Minibinder variants against a TnsA endonuclease N-terminal domain protein

The target is a TnsA endonuclease N-terminal domain-containing protein from Rhodospirillales, and the sequence used here may be one domain of it. The site covers several strands, their neighbouring loops and one face of a helix.

Target sequence: MREPARRVVTPSKGRVVGRFFSGKNKRHVPWESQLERDCMRVLDILPEVEAYWSQPFGLMYEHYGKVKTYYPDIEVKTRTGRKIIEVKPNSKLIKSGIFDRFEVIRDLLREKGYSFEVWTEDQIRPEPLLSNVKLLQPYRLLGGTLYSVIAIARAFEGKERITIRELARKISADEALEAVLPYIAEGKLCVDLHQPITEDSLVWFFEEAEQ

Starting minibinder, 75 residues: MKEEENEKVQPGNPKEGELAVYKSKNEEGKYFVLAAEADEDGYPLNALTQKAVEITEEQAKDKEFLKKKAKEMSK

Backbone model:
């Protein structure tokens, strides 16, 4: 996990409310709102996310003659790069000029090698995404599976996608979801998180950054 | 969006190798320094503040302290 640099510019405007134990980072990550906590739940499950942490730095910039420091909510590391996620409730998007400031911040962050995204409830809490992520989270923390990845791969028999039911049948598992969900939670298998996860859900191997 | 406004303490443009000194408008008595990289108008071009150093109000007024700190931060 990347440790944040010692913050010596100014303290955060917010206050830590709780800590989320990140299965990916193997460390607690502080959060300041419930929406941030739910965002971390999603990030901990998405297979393309390698690590994430809160409030990594300040971004000093000028806007209409005033010097400001922006404190990003979350930095995310993927194989292809780094992004900043600003976690913002929809109710807070009605402030005048906020989208203009987002564009300034996006451009400045791009110059520093970061992409910039704003995530609201619409990205973090749609059902069934949030329910699926909550279903998967315990399996991420268990730390073990009964079947090797090789045995799982052989069960696909050269197909790109098979159902959870078919996979469980081919590895002779008694409980289909219990046997397969750990591989999804660890990011070894993918599923459409925007549909309810059932035994009829299709799964496939995660192909990003396989090399 | 977590933002903070800052007030530039010294008028004018810091020269290369000098520190830009800022006062936090959100937290009384909080100052910090940043090694100045300035645009043509003397505003800092540093978009990331990981190298900014918090100092006291007394230190912000202490020219000898600021000269010493600038040498430390030039590495």
């Amino acid at each position: 996990m990347r440790e944040p640099a010692r913050r010596v510019v100014t303290p955060s405007k917010g206050r830590v409310v709780g800590r989320f134990f990140s299965g990916k980072n193997k460390r607690h990550v502080p959060w300041e709102s419930q929406l941030e906590r739910d965002c971390m739940r999603v990030l901990d499950i998405l297979p393309e996310v390698e690590a994430y942490w809160s409030q990594p730095f300040g971004l000093m910039y000028e806007h209409y003659g005033k010097v400001k420091t922006y404190y990003p909510d979350i930095e995310v590391k993927t194989r292809t790069g780094r992004k900043i996620i600003e976690v913002k409730p929809n109710s807070k998007l009605i402030k005048s000029g906020i989208f203009d400031r987002f564009e300034v911040i996006r451009d400045l962050l791009r110059e520093k090698g970061y992409s910039f995204e704003v995530w609201t409830e619409d990205q973090i809490r749609p059902e069934p995404l949030l329910s699926n992520v909550k279903l998967l989270q315990p399996y991420r923390l268990l730390g073990g599976t009964l079947y090797s990845v090789i045995a799982i791969a052989r069960a696909f028999e050269g197909k790109e996608r098979i159902t959870i039911r078919e996979l469980a049948r081919k590895i002779s598992a008694d409980e289909a979801l219990e046997a397969v969900l750990p591989y999804i939670a660890e990011g070894k298998l993918c599923v459409d998180l925007h549909q309810p996860i059932t035994e009829d859900s299709l799964v496939w191997f995660f192909e990003e950054a396989e090399q | 969006m977590k933002e903070e406004e800052n007030e530039k303490v010294q008028p004018g443009n810091p020269k290369e190798g000098e520190l830009a000194v800022y006062k936090s408008k959100n937290e009384e008595g909080k100052y910090f320094v940043l090694a100045a990289e300035a645009d043509e108008d003397g505003y800092p071009l540093n978009a990331l503040t990981q190298k900014a150093v918090e100092i006291t109000e007394e230190q912000a007024k202490d020219k000898e302290f600021l000269k010493k700190k600038a040498k430390e931060m030039s590495k």

All structures here are predicted, and every outcome is computed from their interfaces rather than measured. In the starting model, binder residues 1 to 6 run along target Val67 to Tyr71, and binder residues 47 to 49 lie against target Phe57 to Met60. Each mutant is made from the running best and compared with it.

The first mutant changes leucine 45 to lysine and threonine 49 to valine, and it ranks far lower than the start. Binder Leu45 has no steady partner, while Thr49 rests against target Val9, Gly58 and Met60 and hydrogen-bonds to the Gly58 backbone through both its own backbone and its side chain. Valine lacks the hydroxyl for that side-chain bond, but the mutant cannot be placed reliably on the target, and neither swap can be singled out. The start remains the running best.

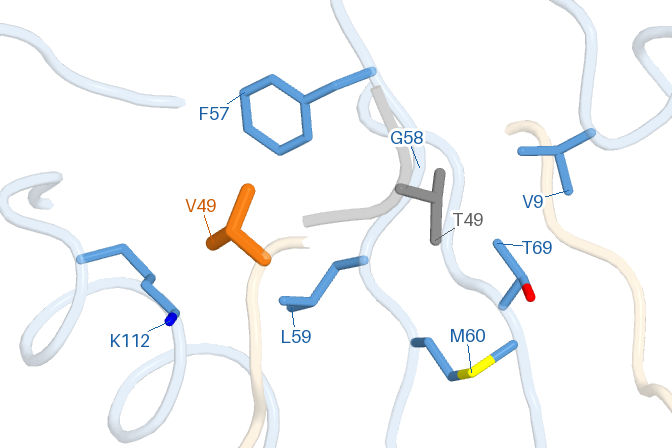
Threonine 49 to valine, overlaid on the earlier pose, with the old side chain gray, the new one orange and target residues including Val9, Gly58 and Met60 blue. Here and below, any dashes link polar atoms that lie close in one sampled model; the text follows the consensus of the predictions, so the two can differ.

With lysine 2 to tryptophan and glutamate 3 to tyrosine, predicted affinity falls steeply. Binder Lys2 forms a salt bridge with target Glu32, and binder Glu3 pairs with target Arg101 and hydrogen-bonds to Tyr61. Neutral aromatic rings cannot replace those charge pairs, which may be why no dependable binding mode emerges. Neither swap is kept.

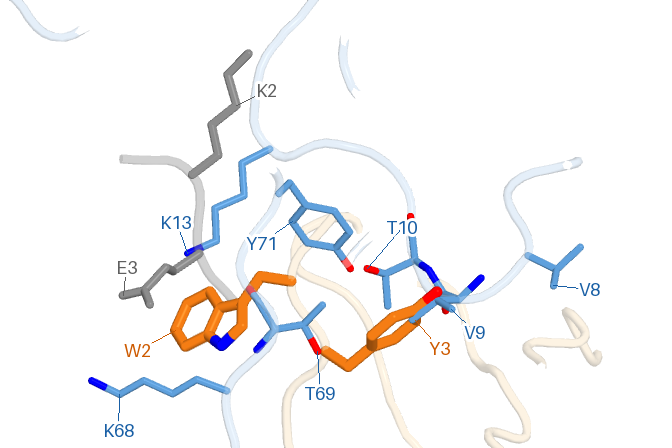
Lysine 2 to tryptophan and glutamate 3 to tyrosine on the earlier pose, near target Lys68, Thr69 and Tyr71.

Changing alanine 47 to serine and alanine 52 to glutamate comes out ahead in the prediction. Binder residue 47 keeps its backbone hydrogen bond to target Met60. Binder Ala52 only grazes target Val8 and Val9, whereas Glu52 reaches target Lys13 in a salt bridge. That pair may help, though the pose also shifts and binder Phe32 leaves target Val9. Both swaps enter the running best.

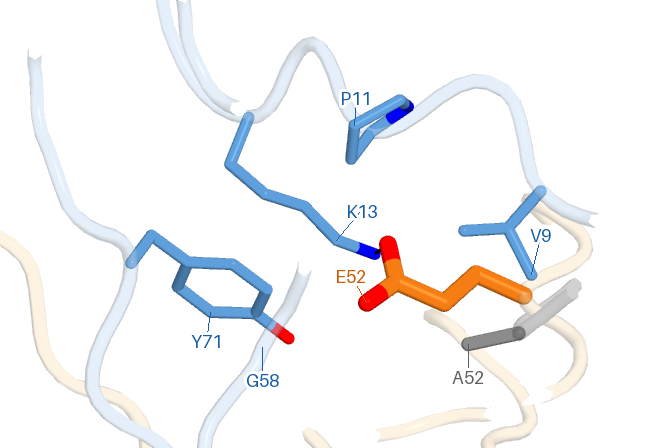
Alanine 52 to glutamate near target Val9, Pro11 and Lys13, with the old binder overlaid on the new pose.

Predicted binding is much weaker with phenylalanine 32 to tyrosine and asparagine 46 to arginine. In the shifted pose, binder Phe32 leans on target Lys13, and binder Asn46 sits against target Leu108, its backbone bonded to Met60 and Lys112. A long, positive arginine may fit poorly near that lysine, or the added hydroxyl may be unwelcome. The mutant's placement is too uncertain to tell, and it is dropped.

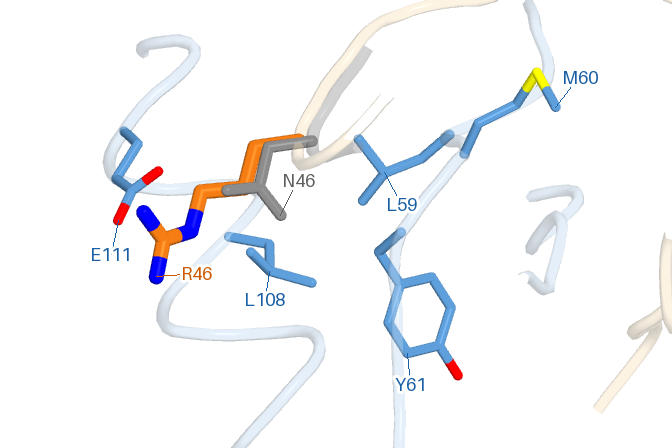
Asparagine 46 to arginine, with target Met60, Leu108 and Glu111.

Glutamate 28 to valine with glutamate 52 to tryptophan is predicted to be very damaging. Binder Glu28 only brushes target Gly14 and Arg15, while binder Glu52 pairs with target Lys13. Tryptophan trades that charge for a bulky ring that may not fit beside the target loop, although there is no reliable complex to check this against. The running best is unchanged.

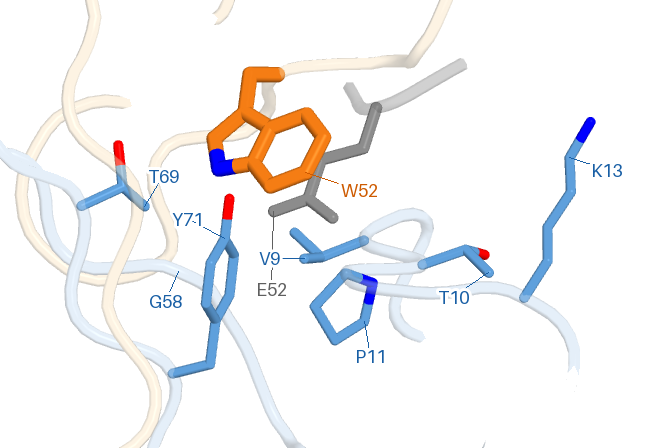
Glutamate 52 to tryptophan, with target Val9, Pro11 and Lys13.

The mutant carrying glutamate 5 to lysine and leucine 48 to valine ranks far lower. Binder Glu5 forms a salt bridge with target Lys66, and binder Leu48 covers target Phe57 and Leu59. Reversing the charge plausibly brings repulsion, and the shorter valine may fall short of the hydrophobic patch. The mutant has no settled pose and is set aside.

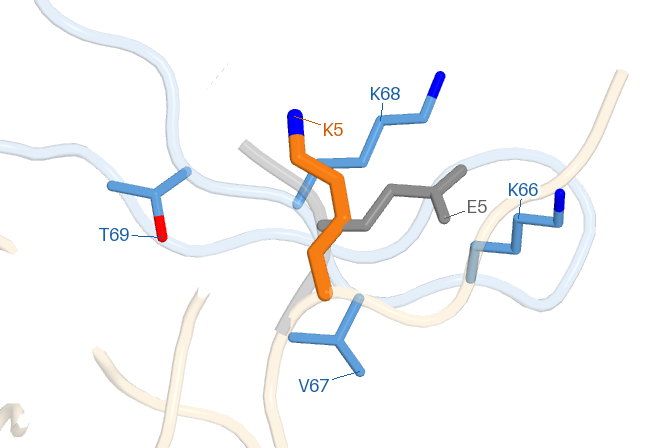
Glutamate 5 to lysine on the earlier pose, beside target Lys66 and Lys68.

Swapping phenylalanine 32 to glutamine and leucine 48 to asparagine makes predicted affinity fall sharply. Polar amides replace the binder side chains that lie against target Lys13 and against Phe57 and Leu59, and the binder's position becomes uncertain. Both replacements of Leu48 are consistent with a need for a sizeable hydrophobic group, though neither is tested alone. The running best stays.

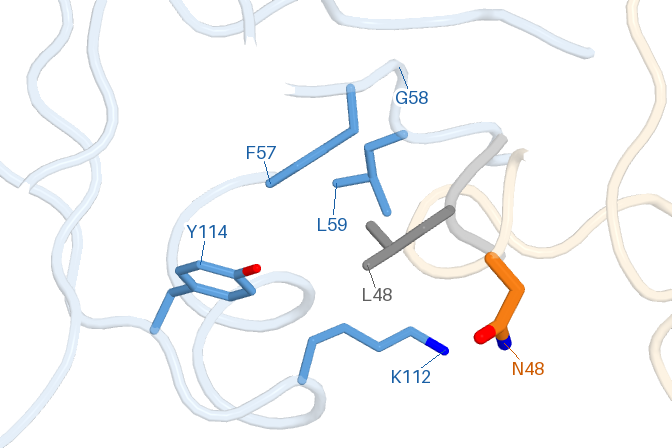
Leucine 48 to asparagine on the earlier pose, with target Phe57, Leu59 and Lys112.

Glutamate 3 to arginine, paired with tyrosine 22 to glutamine, comes out far behind in the prediction. Binder Glu3 pairs with target Arg101, so arginine would face a like charge. The ring of binder Tyr22 covers target Met60 and Val67, a nonpolar surface less suited to glutamine. Either loss could explain the lack of a convincing complex, and both swaps are discarded.

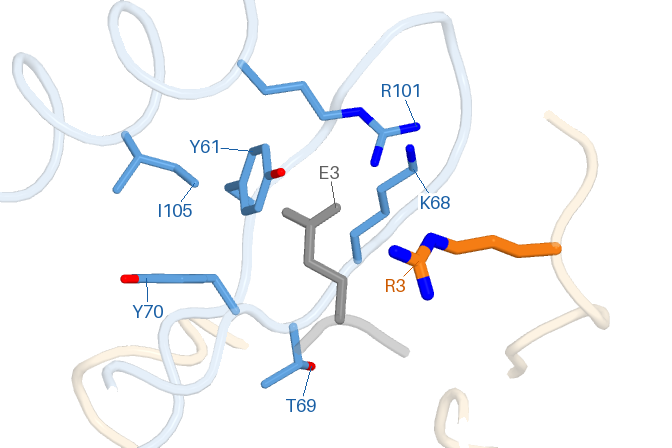
Glutamate 3 to arginine on the earlier pose, with target Tyr61, Tyr70 and Arg101.

With threonine 49 to valine and glutamate 52 to alanine, predicted affinity rises sharply. Binder Val49 keeps the backbone bond to target Gly58, and the restored Ala52 sits against target Pro11 instead of pairing with Lys13. Elsewhere, binder Leu34 gains contact with target Met60, and binder Glu28 and Pro44 bond to the backbones of target Arg15 and Glu62, respectively. Binder Asn46 loses its bond to target Met60, and binder Leu48 slips off target Leu59.

Small nonpolar side chains may let this face settle more snugly, and the Lys13 salt bridge is evidently dispensable in the model. Val49 also appears in the first mutant, so its outcome depends on the residues that accompany it. This mutant becomes the running best.

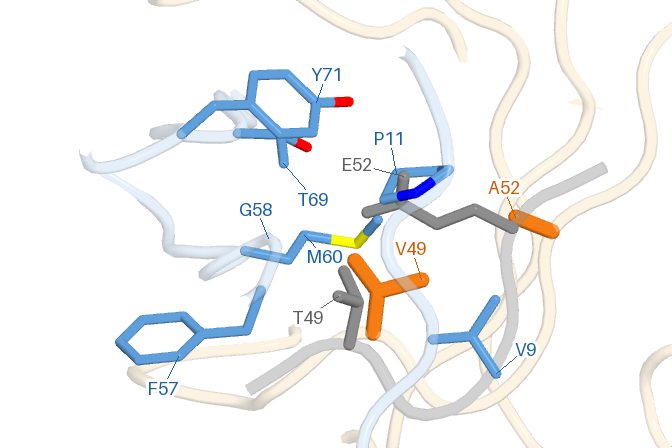
Threonine 49 to valine and glutamate 52 to alanine, with target Pro11, Gly58 and Met60.

Phenylalanine 32 to leucine together with leucine 34 to tyrosine ranks far lower. Binder Phe32 now touches target Pro11 and Ser12, and binder Leu34 lies between target Pro11 and Met60. Moving the ring from one position to the other could leave a gap at 32 and crowding at 34, but the resulting pose is unreliable. Neither swap carries forward.

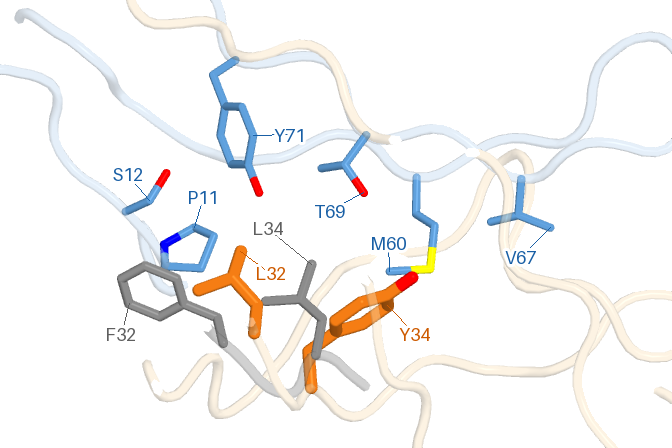
Phenylalanine 32 to leucine and leucine 34 to tyrosine on the earlier pose, near target Pro11, Ser12 and Met60.

For leucine 34 to tyrosine with tyrosine 43 to arginine, predicted binding is much weaker. Binder Tyr43 rests on target Glu62 and Val67, and the mutant has no clear placement to show what arginine does there. Tyr34 is shared with the previous mutant, which suggests, without proving, that the space by target Pro11 and Met60 is too tight for it. The running best holds.

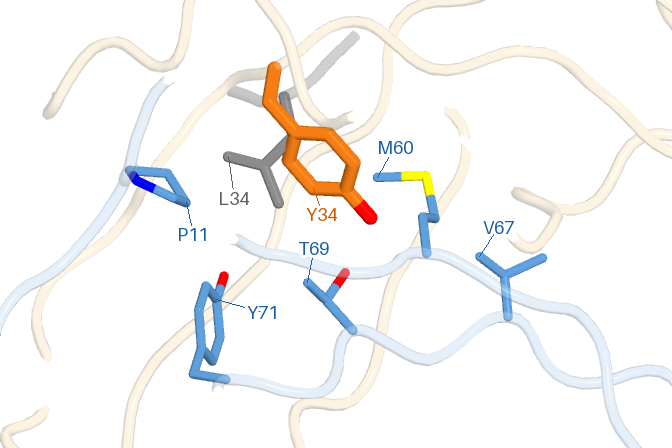
Leucine 34 to tyrosine on the earlier pose, with target Pro11, Met60 and Thr69.

The combination of methionine 1 to lysine and tyrosine 22 to leucine is predicted to be severely damaging. Binder Met1 nestles among target Tyr70, Glu86, Arg101, Phe102 and Ile105. Lysine would bring a charge into this largely nonpolar pocket, and leucine at 22 would offer less surface to target Met60 and Val67. No trustworthy pose results, and the mutant is dropped.

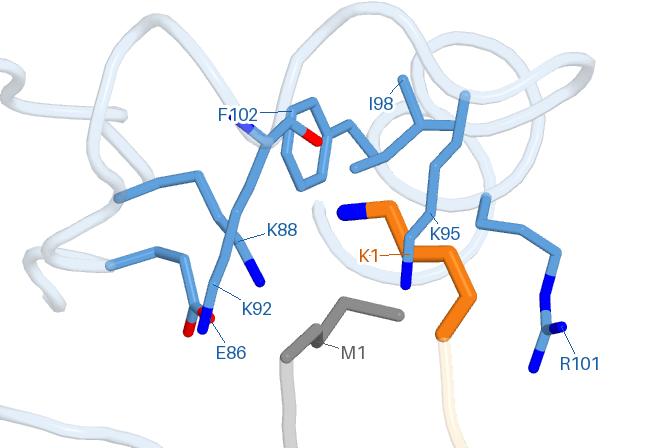
Methionine 1 to lysine on the earlier pose, with target Glu86, Arg101 and Phe102.

Changing glutamate 4 to methionine and valine 49 to aspartate puts the design far behind in the prediction. Binder Glu4 pairs its backbone with target Thr69 and lies on Tyr71, while binder Val49 sits directly against target Gly58. Threonine and valine both fit at 49, but aspartate may bury an unpartnered charge. The mutant's own contacts are uncertain, and it is not kept.

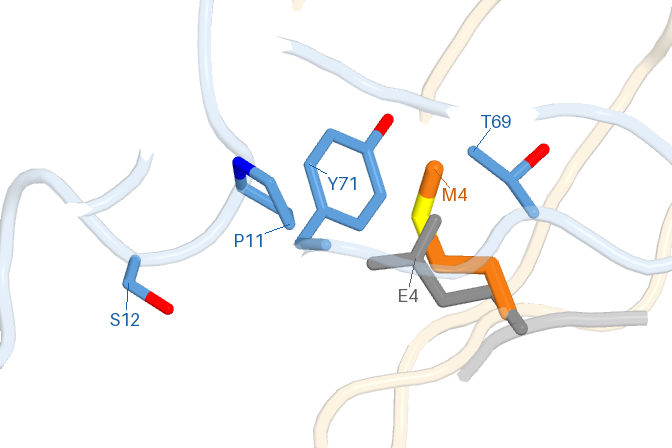
Glutamate 4 to methionine, with target Pro11, Thr69 and Tyr71.

Predicted affinity falls a long way with glutamate 5 to lysine and proline 44 to valine. Binder Lys5 sits close to target Lys66, putting like charges where a salt bridge was. Binder Val44 still touches target Met60 but lacks proline's contact with Val67 and its backbone bonds to Tyr61 and Glu62. The pose shifts, and binder Met1, Glu3 and Glu28 lose some packing. Repulsion fits both Lys5 mutants, though each carries another swap. The running best stands.

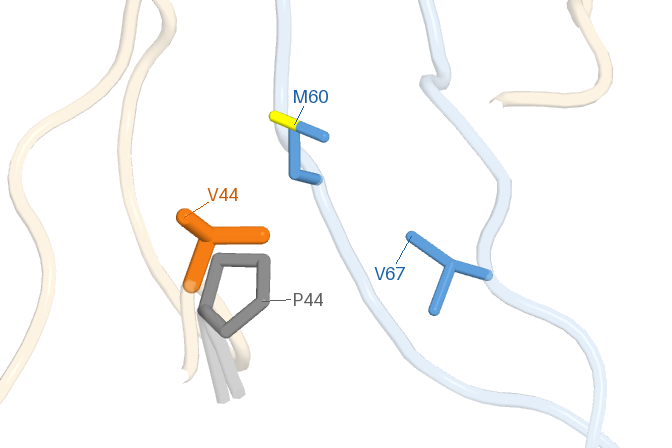
Proline 44 to valine, with target Met60 and Val67.

Tyrosine 43 to leucine with leucine 45 to lysine is predicted to be advantageous. Binder Leu43 only skims target Glu62 and Val67, where tyrosine made fuller contact. Binder Leu45 hardly engages the target, whereas Lys45 forms a salt bridge with target Glu62, which plausibly outweighs the lost packing. Lys45 and Val49 together fare badly in the first mutant, without Leu43 and Ser47, and the contacts do not explain the difference. Both swaps are kept.

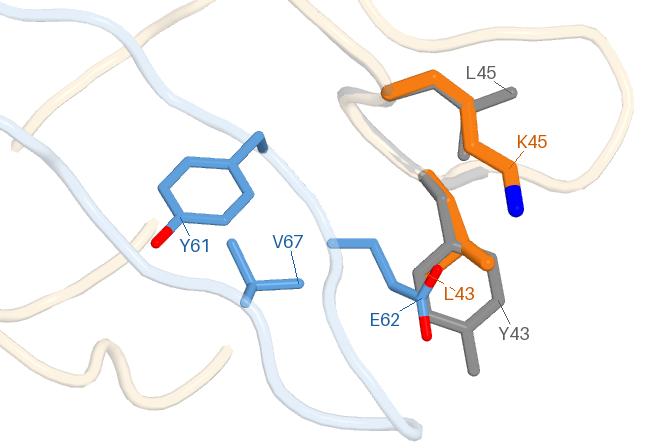
Tyrosine 43 to leucine and leucine 45 to lysine, with target Tyr61, Glu62 and Val67.

This mutant is the best overall. It differs from the start by Leu43, Lys45, Ser47 and Val49, ranks far higher and has a confidently predicted interface.

Its sequence: MKEEENEKVQPGNPKEGELAVYKSKNEEGKYFVLAAEADEDGLPKNSLVQKAVEITEEQAKDKEFLKKKAKEMSK

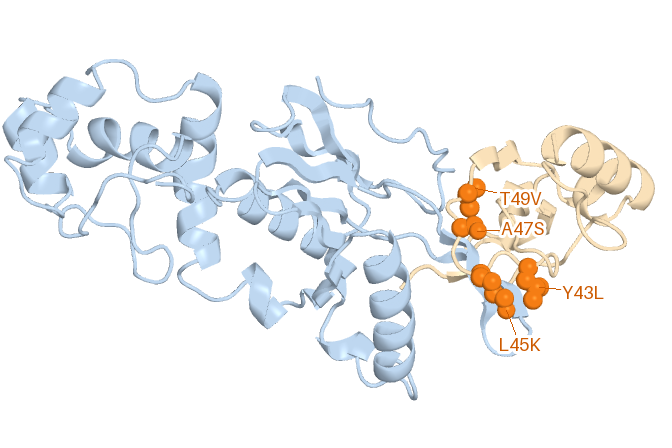
The whole final complex, with the target pale blue, the binder pale orange and side chains that differ from the start as orange spheres.

The predictions favor a binder that pairs its backbone with the target along two stretches: binder residues 2, 4 and 6 with target Tyr71, Thr69 and Val67, and binder residues 44, 47 and 49 with target Glu62, Met60 and Gly58. Nonpolar packing surrounds these bonds. Binder Met1 fills the pocket by target Phe102 and Ile105, binder Tyr22, Leu34 and Pro44 gather around target Met60, and binder Leu48 covers target Phe57 and Leu59. Binder Phe32 and the small Ala52 meet target Pro11, and a compact binder Val49 suits target Gly58. The favored charges are complementary, with binder Lys2 and Lys45 facing target Glu32 and Glu62, and binder Glu3 and Glu5 facing target Arg101 and Lys66.

On the binder, the predictions disfavor removing or reversing the charges at 2, 3 and 5, adding charge at 1 or 49, placing bulky side chains at 34, 46 or 52, and using smaller or more polar ones at 22, 32 or 48. Because the swaps come in pairs, each of these preferences is an inference and may change with the neighbouring residues.